Fitting a nanobody to the strands of a peroxiredoxin

This site on a SACOL1771 subfamily peroxiredoxin from Bhargavaea beijingensis poses a problem of mixed chemistry. Greasy side chains lie among acids, polar groups and arginines, and a binder must cover the former without leaving the latter short of water or partners. Every structure, gain, loss and tie below is a computed estimate rather than a measurement.

Target: MAMGKKEIKIVWTGGVAGSGKLEGEYLKTELAIPRSYKGSGEGSEPMELLVSAAATCYIATLTSILENRKLPVEDVTMDSEIEASKEGMKITHVPQIALSADATEEQRQAAEKAMELADKACTVGNLLEKAGAEIDIRGLVLNR

Starting nanobody: EVQLVESGGGLVQAGGSLRLSCVASGITDRIINYAWYRQPPGNERDWVATILLRRTEYADSVKGRFTVSRDNAKNTLYLQMNSLEPEDTATYYCWDYENKIWGQGTLVTVSS

Modelled complex:
């Protein structure tokens, strides 16, 4: 559980077709209601923000595990997706962990395990799963 | 069991275009983490392009000329090849990173 308090401010103008401005200490973005709900669609909205929170938690947790294991990581990139359907909400994280060309098979397996451990340790992801969301990790470990 | 079948190869004049397809069967979800490789005659397989969830990556030799895409409704990966050069002559293979499966390949011959 994260300790402390985080605050944001939102100013919304112009009704359903209008827009909002979200401002926190570091997060600043435009908001809009999606076109499917008769909005402009020209801004961020709850699903994009939700997957952003889940992805941030996941990659931060993964980064900490990789560093603690002292693995020969050259870079980590990640794409994430959230989809809502009649079956519910599903979030997919696709991290790519690039290890040095000299990485051993044991180090590769440790990096693959790190992706699993990060999923189990991610508090935002665990909260969403309690709420009924499915979290799917489809990452890769590559040698460079 | 996952199976990959490439198609769309053939003979084309330099400067021409081809679109390759790779149909994936037996996958449990949509296409993610796939790649195109190619094997020039008498050489090793070389990486061409990778498609991820929201990103694509290309070998320097094909960047700007080749485009990888997918159609999840058809479980099909595509490689659009434009401005083809004789050096692009190769057998092109589809690779599934997660299942570690190759397709059988499709031959592309670029004549000058």
């Amino acid at each position: 559980m994260a300790m402390g308090k985080k605050e944001i401010k939102i100013v919304w103008t112009g009704g359903v077709a209008g827009s909002g401005k979200l401002e926190g200490e570091y997060l600043k973005t435009e908001l809009a209601i999606p076109r499917s709900y008769k909005g402009s669609g020209e801004g961020s909205e709850p699903m994009e923000l939700l997957v952003s929170a889940a992805a941030t938690c996941y990659i931060a947790t993964l980064t900490s595990i990789l560093e603690n294991r002292k693995l020969p990581v050259e870079d980590v990139t990640m794409d994430s997706e959230i989809e809502a359907s009649k079956e519910g909400m599903k979030i997919t994280h696709v991290p790519q962990i690039a290890l040095s060309a000299d990485a051993t098979e044991e180090q590769r397996q440790a990096a693959e395990k790190a992706m699993e451990l990060a999923d189990k340790a991610c508090t935002v992801g665990n909260l969403l799963e309690k709420a009924g969301a499915e979290i799917d990790i489809r990452g890769l470990v590559l040698n460079r | 069991e996952v199976q990959l079948v490439e198609s769309g190869g053939g003979l084309v004049q330099a400067g021409g275009s081809l679109r390759l397809s790779c149909v994936a069967s037996g996958i449990t979800d949509r296409i993610i983490n796939y790649a195109w490789y190619r094997q020039p005659p008498g050489n090793e397989r070389d990486w061409v392009a990778t498609i991820l969830l929201r990103r694509t990556e290309y070998a320097d030799s094909v960047k700007g000329r080749f485009t990888v895409s997918r159609d999840n409704a058809k479980n099909t990966l595509y490689l659009q090849m434009n401005s083809l050069e004789p050096e692009d002559t190769a057998t092109y293979y589809c690779w599934d990173y997660e299942n570690k499966i190759w397709g059988q390949g499709t031959l592309v011959t670029v004549s000058s």

Numbering is sequential along each chain, not by an antibody scheme. All changes are in the binder, and each variant is made from, and compared with, the best design so far.

Problem. In CDR2, L53 rests against target D79, S80, E81 and V94, while R54 bonds to D79 through its backbone. What follows from L53N and R54H?

Solution. A large loss is predicted, with no reliable placement on the target. Removing leucine's greasy cover from V94 may contribute.

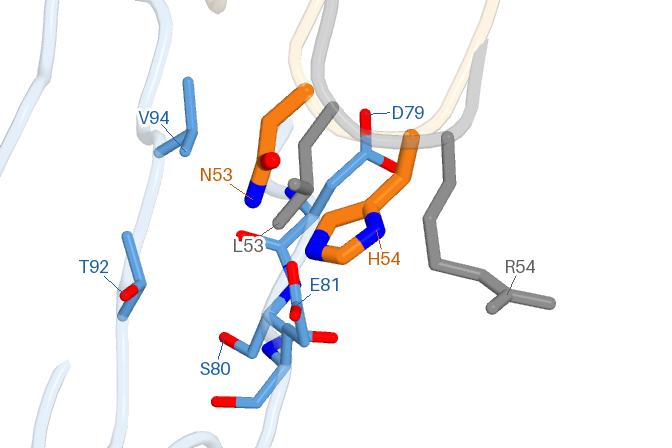
L53N and R54H overlaid on the earlier pose near target D79, E81 and V94, with old side chains gray, new ones orange and target residues blue. Throughout, dashed lines are the polar contacts of just the one model drawn; only those that persist from model to model count as bonds in the text.

Problem. Also in CDR2, R55 hydrogen-bonds to target T77 and touches D79, while E57 grazes Q96 and R144. How do R55T and E57V fare?

Solution. The variant ranks much higher and becomes the best design so far. T55 hydrogen-bonds to D79 through side chain and backbone, and V57 lies against T77 and Q96. Binder framework W47 now meets L142 and R144, and binder T50 bonds to Q96, though CDR1 loses links to K90 and T92. Shorter side chains plausibly let CDR2 settle closer.

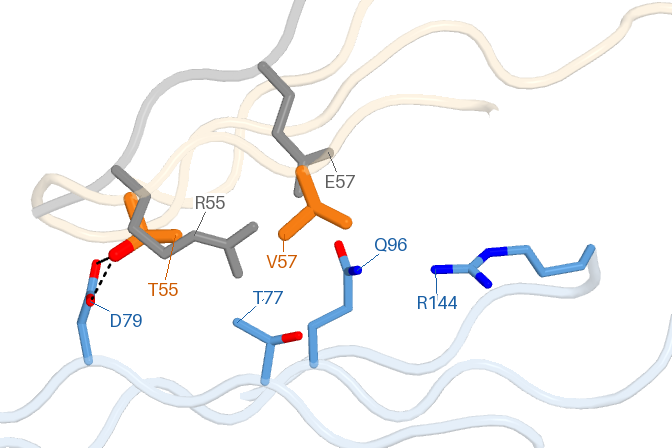
R55T and E57V beside target T77, D79, Q96 and R144.

Problem. R30 in CDR1 forms a salt bridge with target E81, and V57 covers T77 and Q96. What do R30Y and V57D do?

Solution. The calculation strongly disfavors them and finds no trustworthy pose. Tyrosine cannot replace the positive charge, and aspartate may be costly to bury.

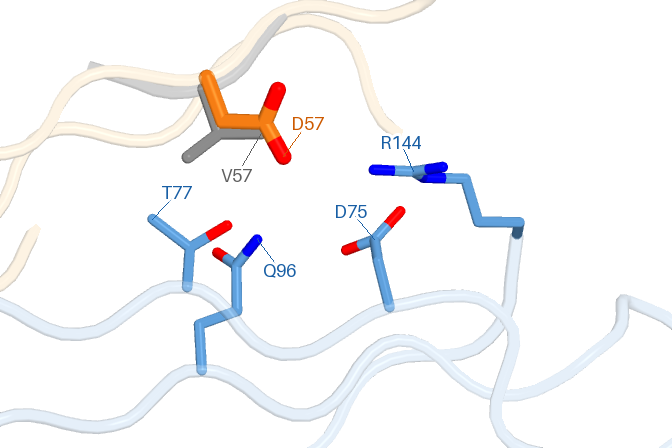
V57D overlaid on the earlier pose near target D75, T77, Q96 and R144.

Problem. D29 in CDR1 pairs with target R138, and V57 touches T77 and Q96. Where do D29E and V57Y rank?

Solution. They rank lower. E29 keeps the salt bridge but nears the like charge of target D136. Y57 bonds to Q96, while the W47 and T50 contacts vanish, perhaps because the ring holds that side away.

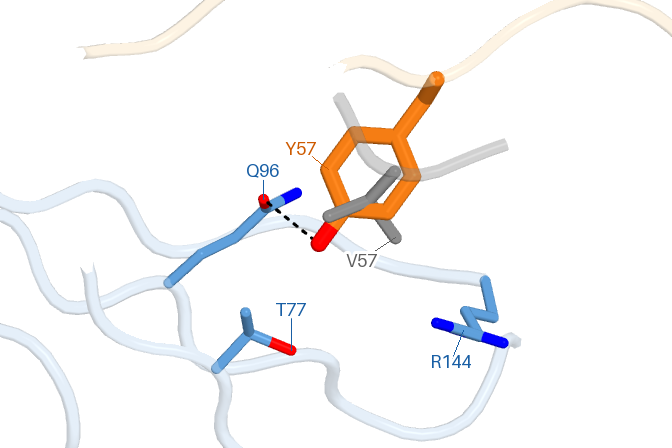
V57Y beside target T77, Q96 and R144.

Problem. T55 bonds to target D79, and V57 sits against T77 and Q96. What comes of T55R and V57L?

Solution. This variant is predicted to bind far more weakly. R55 bridges to D79 and bonds to T77 and Q96, but the backbone bond goes, L57 only brushes L142, and W47 and T50 disengage. Close fit seems to matter more here than an added salt bridge.

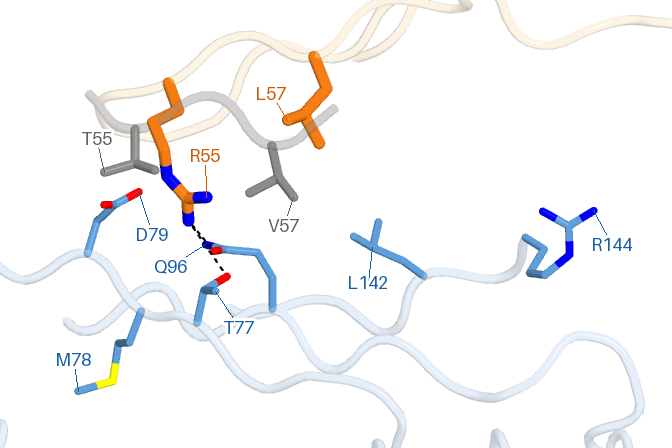
T55R and V57L near target T77, D79, Q96 and L142.

Problem. L52 in CDR2 covers target T77, V94 and Q96, and E98 in CDR3 pairs with R138. What is the effect of L52G and E98D?

Solution. They are predicted to be harmful. D98 retains the salt bridge, but G52 scarcely reaches D79 and Q96, and T50 loses its bond. Glycine probably leaves a hollow over V94.

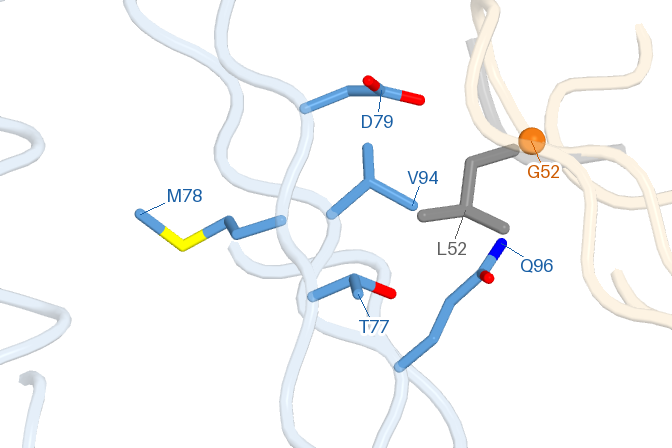
L52G near target T77, D79, V94 and Q96.

Problem. With L52 against target T77, V94 and Q96, and T55 bonded to D79, how do L52N and T55N compare?

Solution. They rank far lower. N52 touches V94 and bonds to Q96, N55 keeps only the backbone bond to D79, and W47 and T50 lose contact. The amides appear to replace leucine's greasy surface and threonine's hydroxyl poorly.

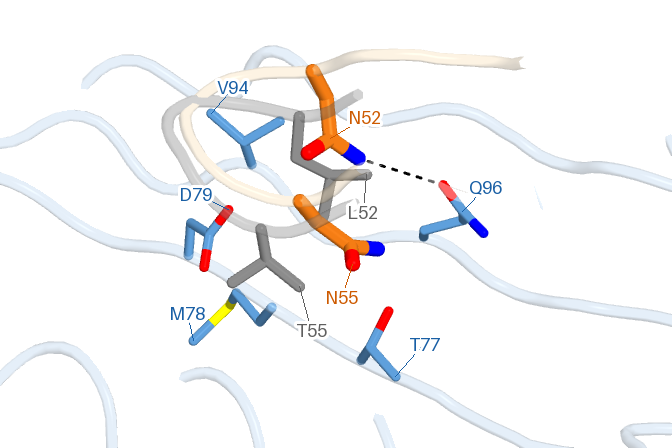
L52N and T55N near target T77, D79, V94 and Q96.

Problem. Binder D29 and E98 both pair with target R138. What happens with D29E and E98D?

Solution. The result is a large predicted loss, although both salt bridges survive. W47 and T50 again let go, so altered acid lengths may shift the binder, but the local contacts do not explain the drop.

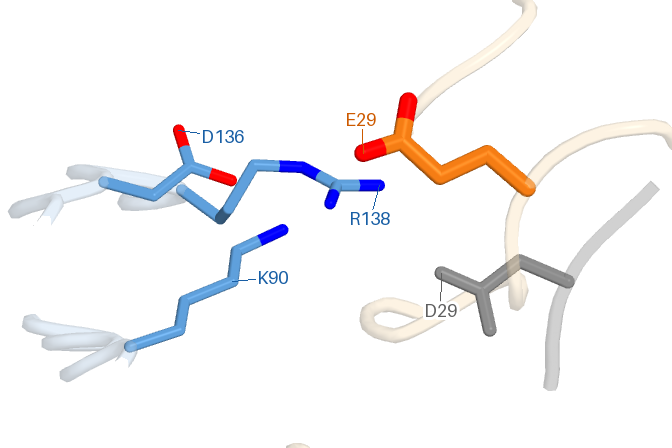
D29E near target K90, D136 and R138.

Problem. N33 in CDR1 bonds to the backbone of target R138 and touches L140, while L52 covers T77, V94 and Q96. How do N33P and L52R perform?

Solution. They are heavily disfavored, and no dependable complex emerges. Burying arginine against V94 could be responsible, though this pair cannot separate the changes.

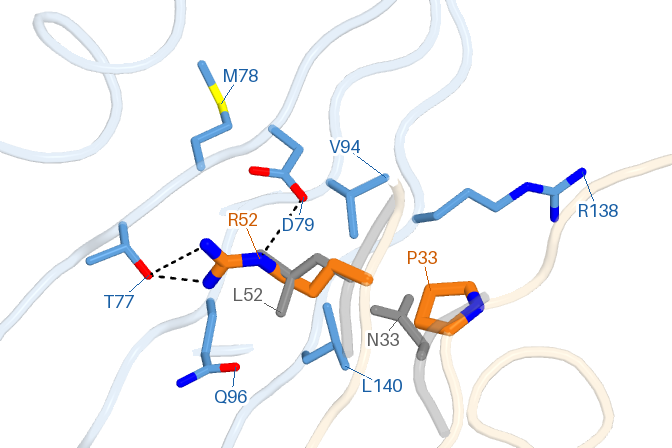
L52R and N33P near target T77, V94, R138 and L140.

Problem. R54 bonds to target D79 through its backbone, and E98 pairs with R138. What do R54I and E98D bring?

Solution. They bring a predicted loss. Both interactions persist and I54 adds contact with D79, so the contacts offer no clear cause.

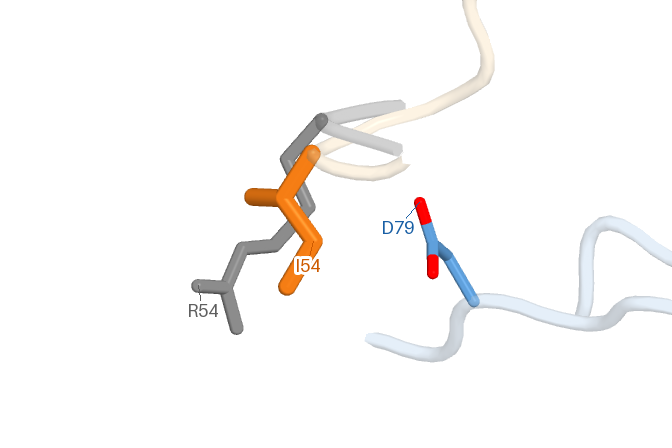
R54I beside target D79.

Problem. In CDR1, I32 leans on target R138, while N33 bonds to that residue's backbone and touches L140. What results from I32V and N33P?

Solution. The pair is predicted to be helpful and is carried forward. V32 meets V94, P33 nestles among V94, R138 and L140, and binder R30 gains a backbone bond to R138. Better cover of this greasy patch may outweigh losing the N33 bond and the E98 salt bridge.

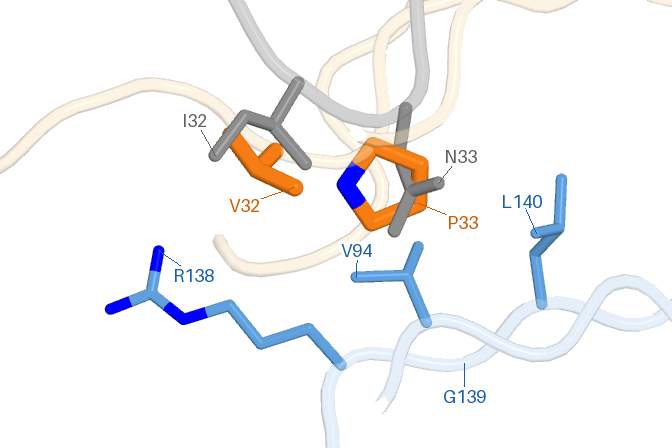
I32V and N33P beside target V94, R138 and L140.

Problem. R30 pairs with target E81 and bonds to R138, and L52 now spans T77, M78, D79 and V94. How do R30K and L52V rank?

Solution. They rank much lower, without a credible pose. Charge and greasiness are conserved, so reach and shape probably matter at one or both positions.

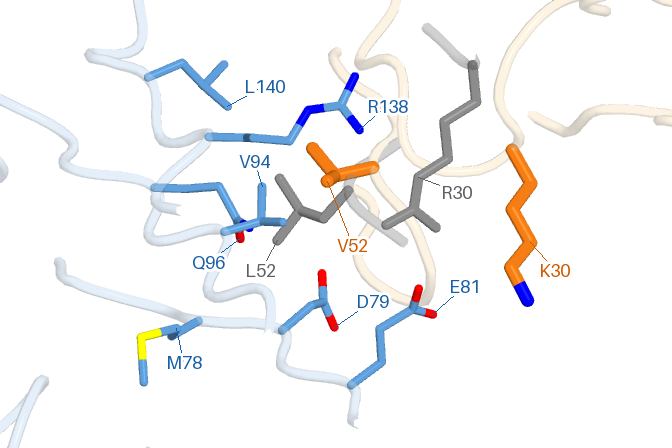
R30K and L52V near target D79, E81, V94 and R138.

Problem. L52 spans target T77 to D79 and V94, and L53 spans D79 to E81 and V94. What follows from L52I and L53E?

Solution. Much weaker binding is predicted, and the placement is uncertain. Glutamate would face target acids D79 and E81, and isoleucine's branching may also fit badly.

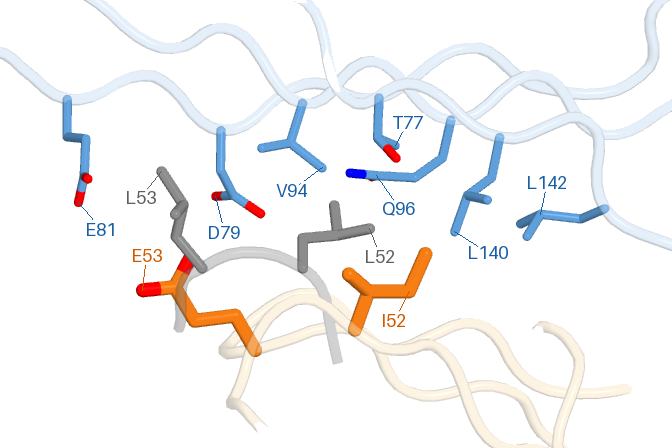
L52I and L53E near target D79, E81 and V94.

Problem. R30 engages target E81 and R138, while L52 lies over T77 to D79 and V94. What about R30L and L52Y?

Solution. The calculation strongly disfavors the variant and cannot place it reliably. Leucine offers E81 no charge, and tyrosine may crowd the strands.

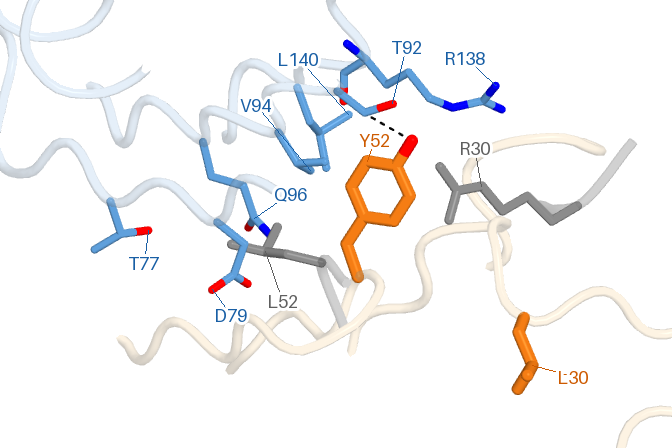
R30L and L52Y near target T77, D79, V94 and R138.

Problem. V32 touches target V94, and P33 touches V94, R138 and L140. What do V32Y and P33K do?

Solution. They are predicted to be very harmful. Y32 bonds to R138 and K33 to the backbone of R138 and G139, but both leave V94. The new bonds apparently cannot repay the lost cover, and lysine brings positive charge near R138.

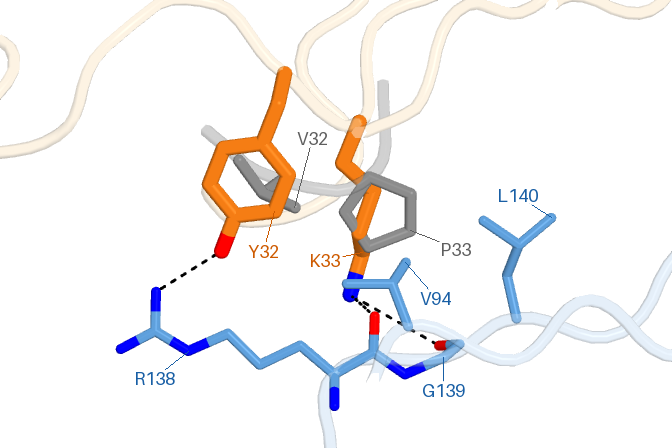
V32Y and P33K near target V94, R138, G139 and L140.

Problem. L52 covers target T77 to D79 and V94, and V57 touches T77. How do L52F and V57I fare?

Solution. A large loss is predicted, with no convincing pose. Both side chains stay greasy but grow, suggesting limited room.

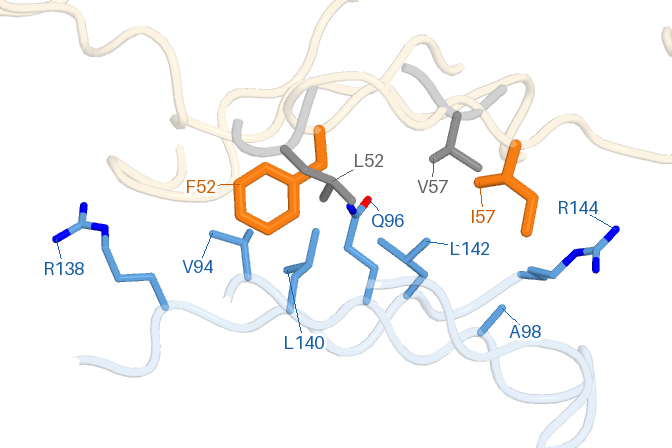
L52F and V57I near target V94, Q96, L140 and L142.

Problem. P33 contacts target V94, R138 and L140, and R54 bonds to D79 through its backbone. What comes of P33N and R54F?

Solution. Together they are predicted to be harmless, ranking about level, and are not kept. N33 regains its bond to the R138 backbone, E98 regains its salt bridge, and F54 keeps the backbone bond while touching D79. Proline therefore seems replaceable, unless F54 offsets its loss.

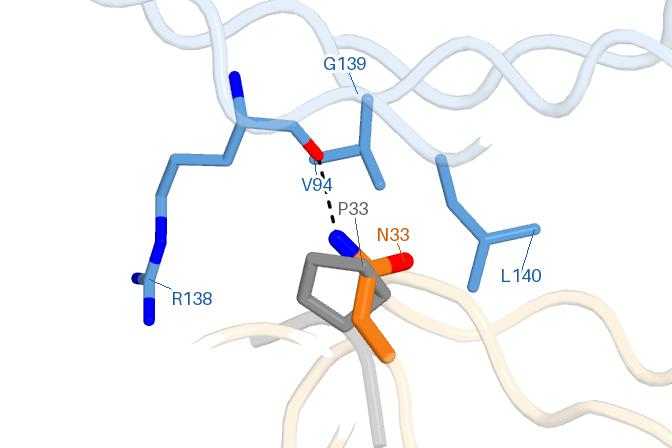
P33N beside target V94, R138 and L140.

The best design overall carries I32V, N33P, R55T and E57V. It ranks far above the start, and its modelled interface is confident.

Final nanobody: EVQLVESGGGLVQAGGSLRLSCVASGITDRIVPYAWYRQPPGNERDWVATILLRTTVYADSVKGRFTVSRDNAKNTLYLQMNSLEPEDTATYYCWDYENKIWGQGTLVTVSS

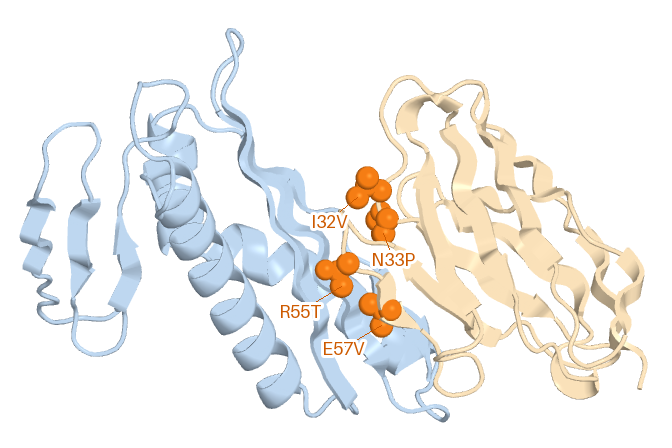
The final complex, with the target pale blue, the binder pale orange and side chains that differ from the start as orange spheres.

The predictions favor close, compact cover of the target's strands. Binder L52 and L53 shield V94 and the stretch from T77 to E81, while the backbones of 53 to 55 and the T55 hydroxyl bond to D79. Short T55 and V57 accompany the largest predicted gain, along with contacts from W47 to target L142 and T50 to target Q96. In CDR1, the calculation favors valine at 32 with proline, or possibly asparagine, at 33, near target V94 and L140, plus R30 for target E81 and D29 for target R138. In CDR3, Y97 covers L140 and E98 lies against R138.

The predictions disfavor every tested variant that replaces L52, L53, R30, T55 or V57, or alters the length of the acids at 29 or 98. Changes always come in pairs, so individual blame remains uncertain, but the pattern argues against crowding CDR2, placing an acid near D79 and E81, or trading snug greasy contact for extra polar bonds.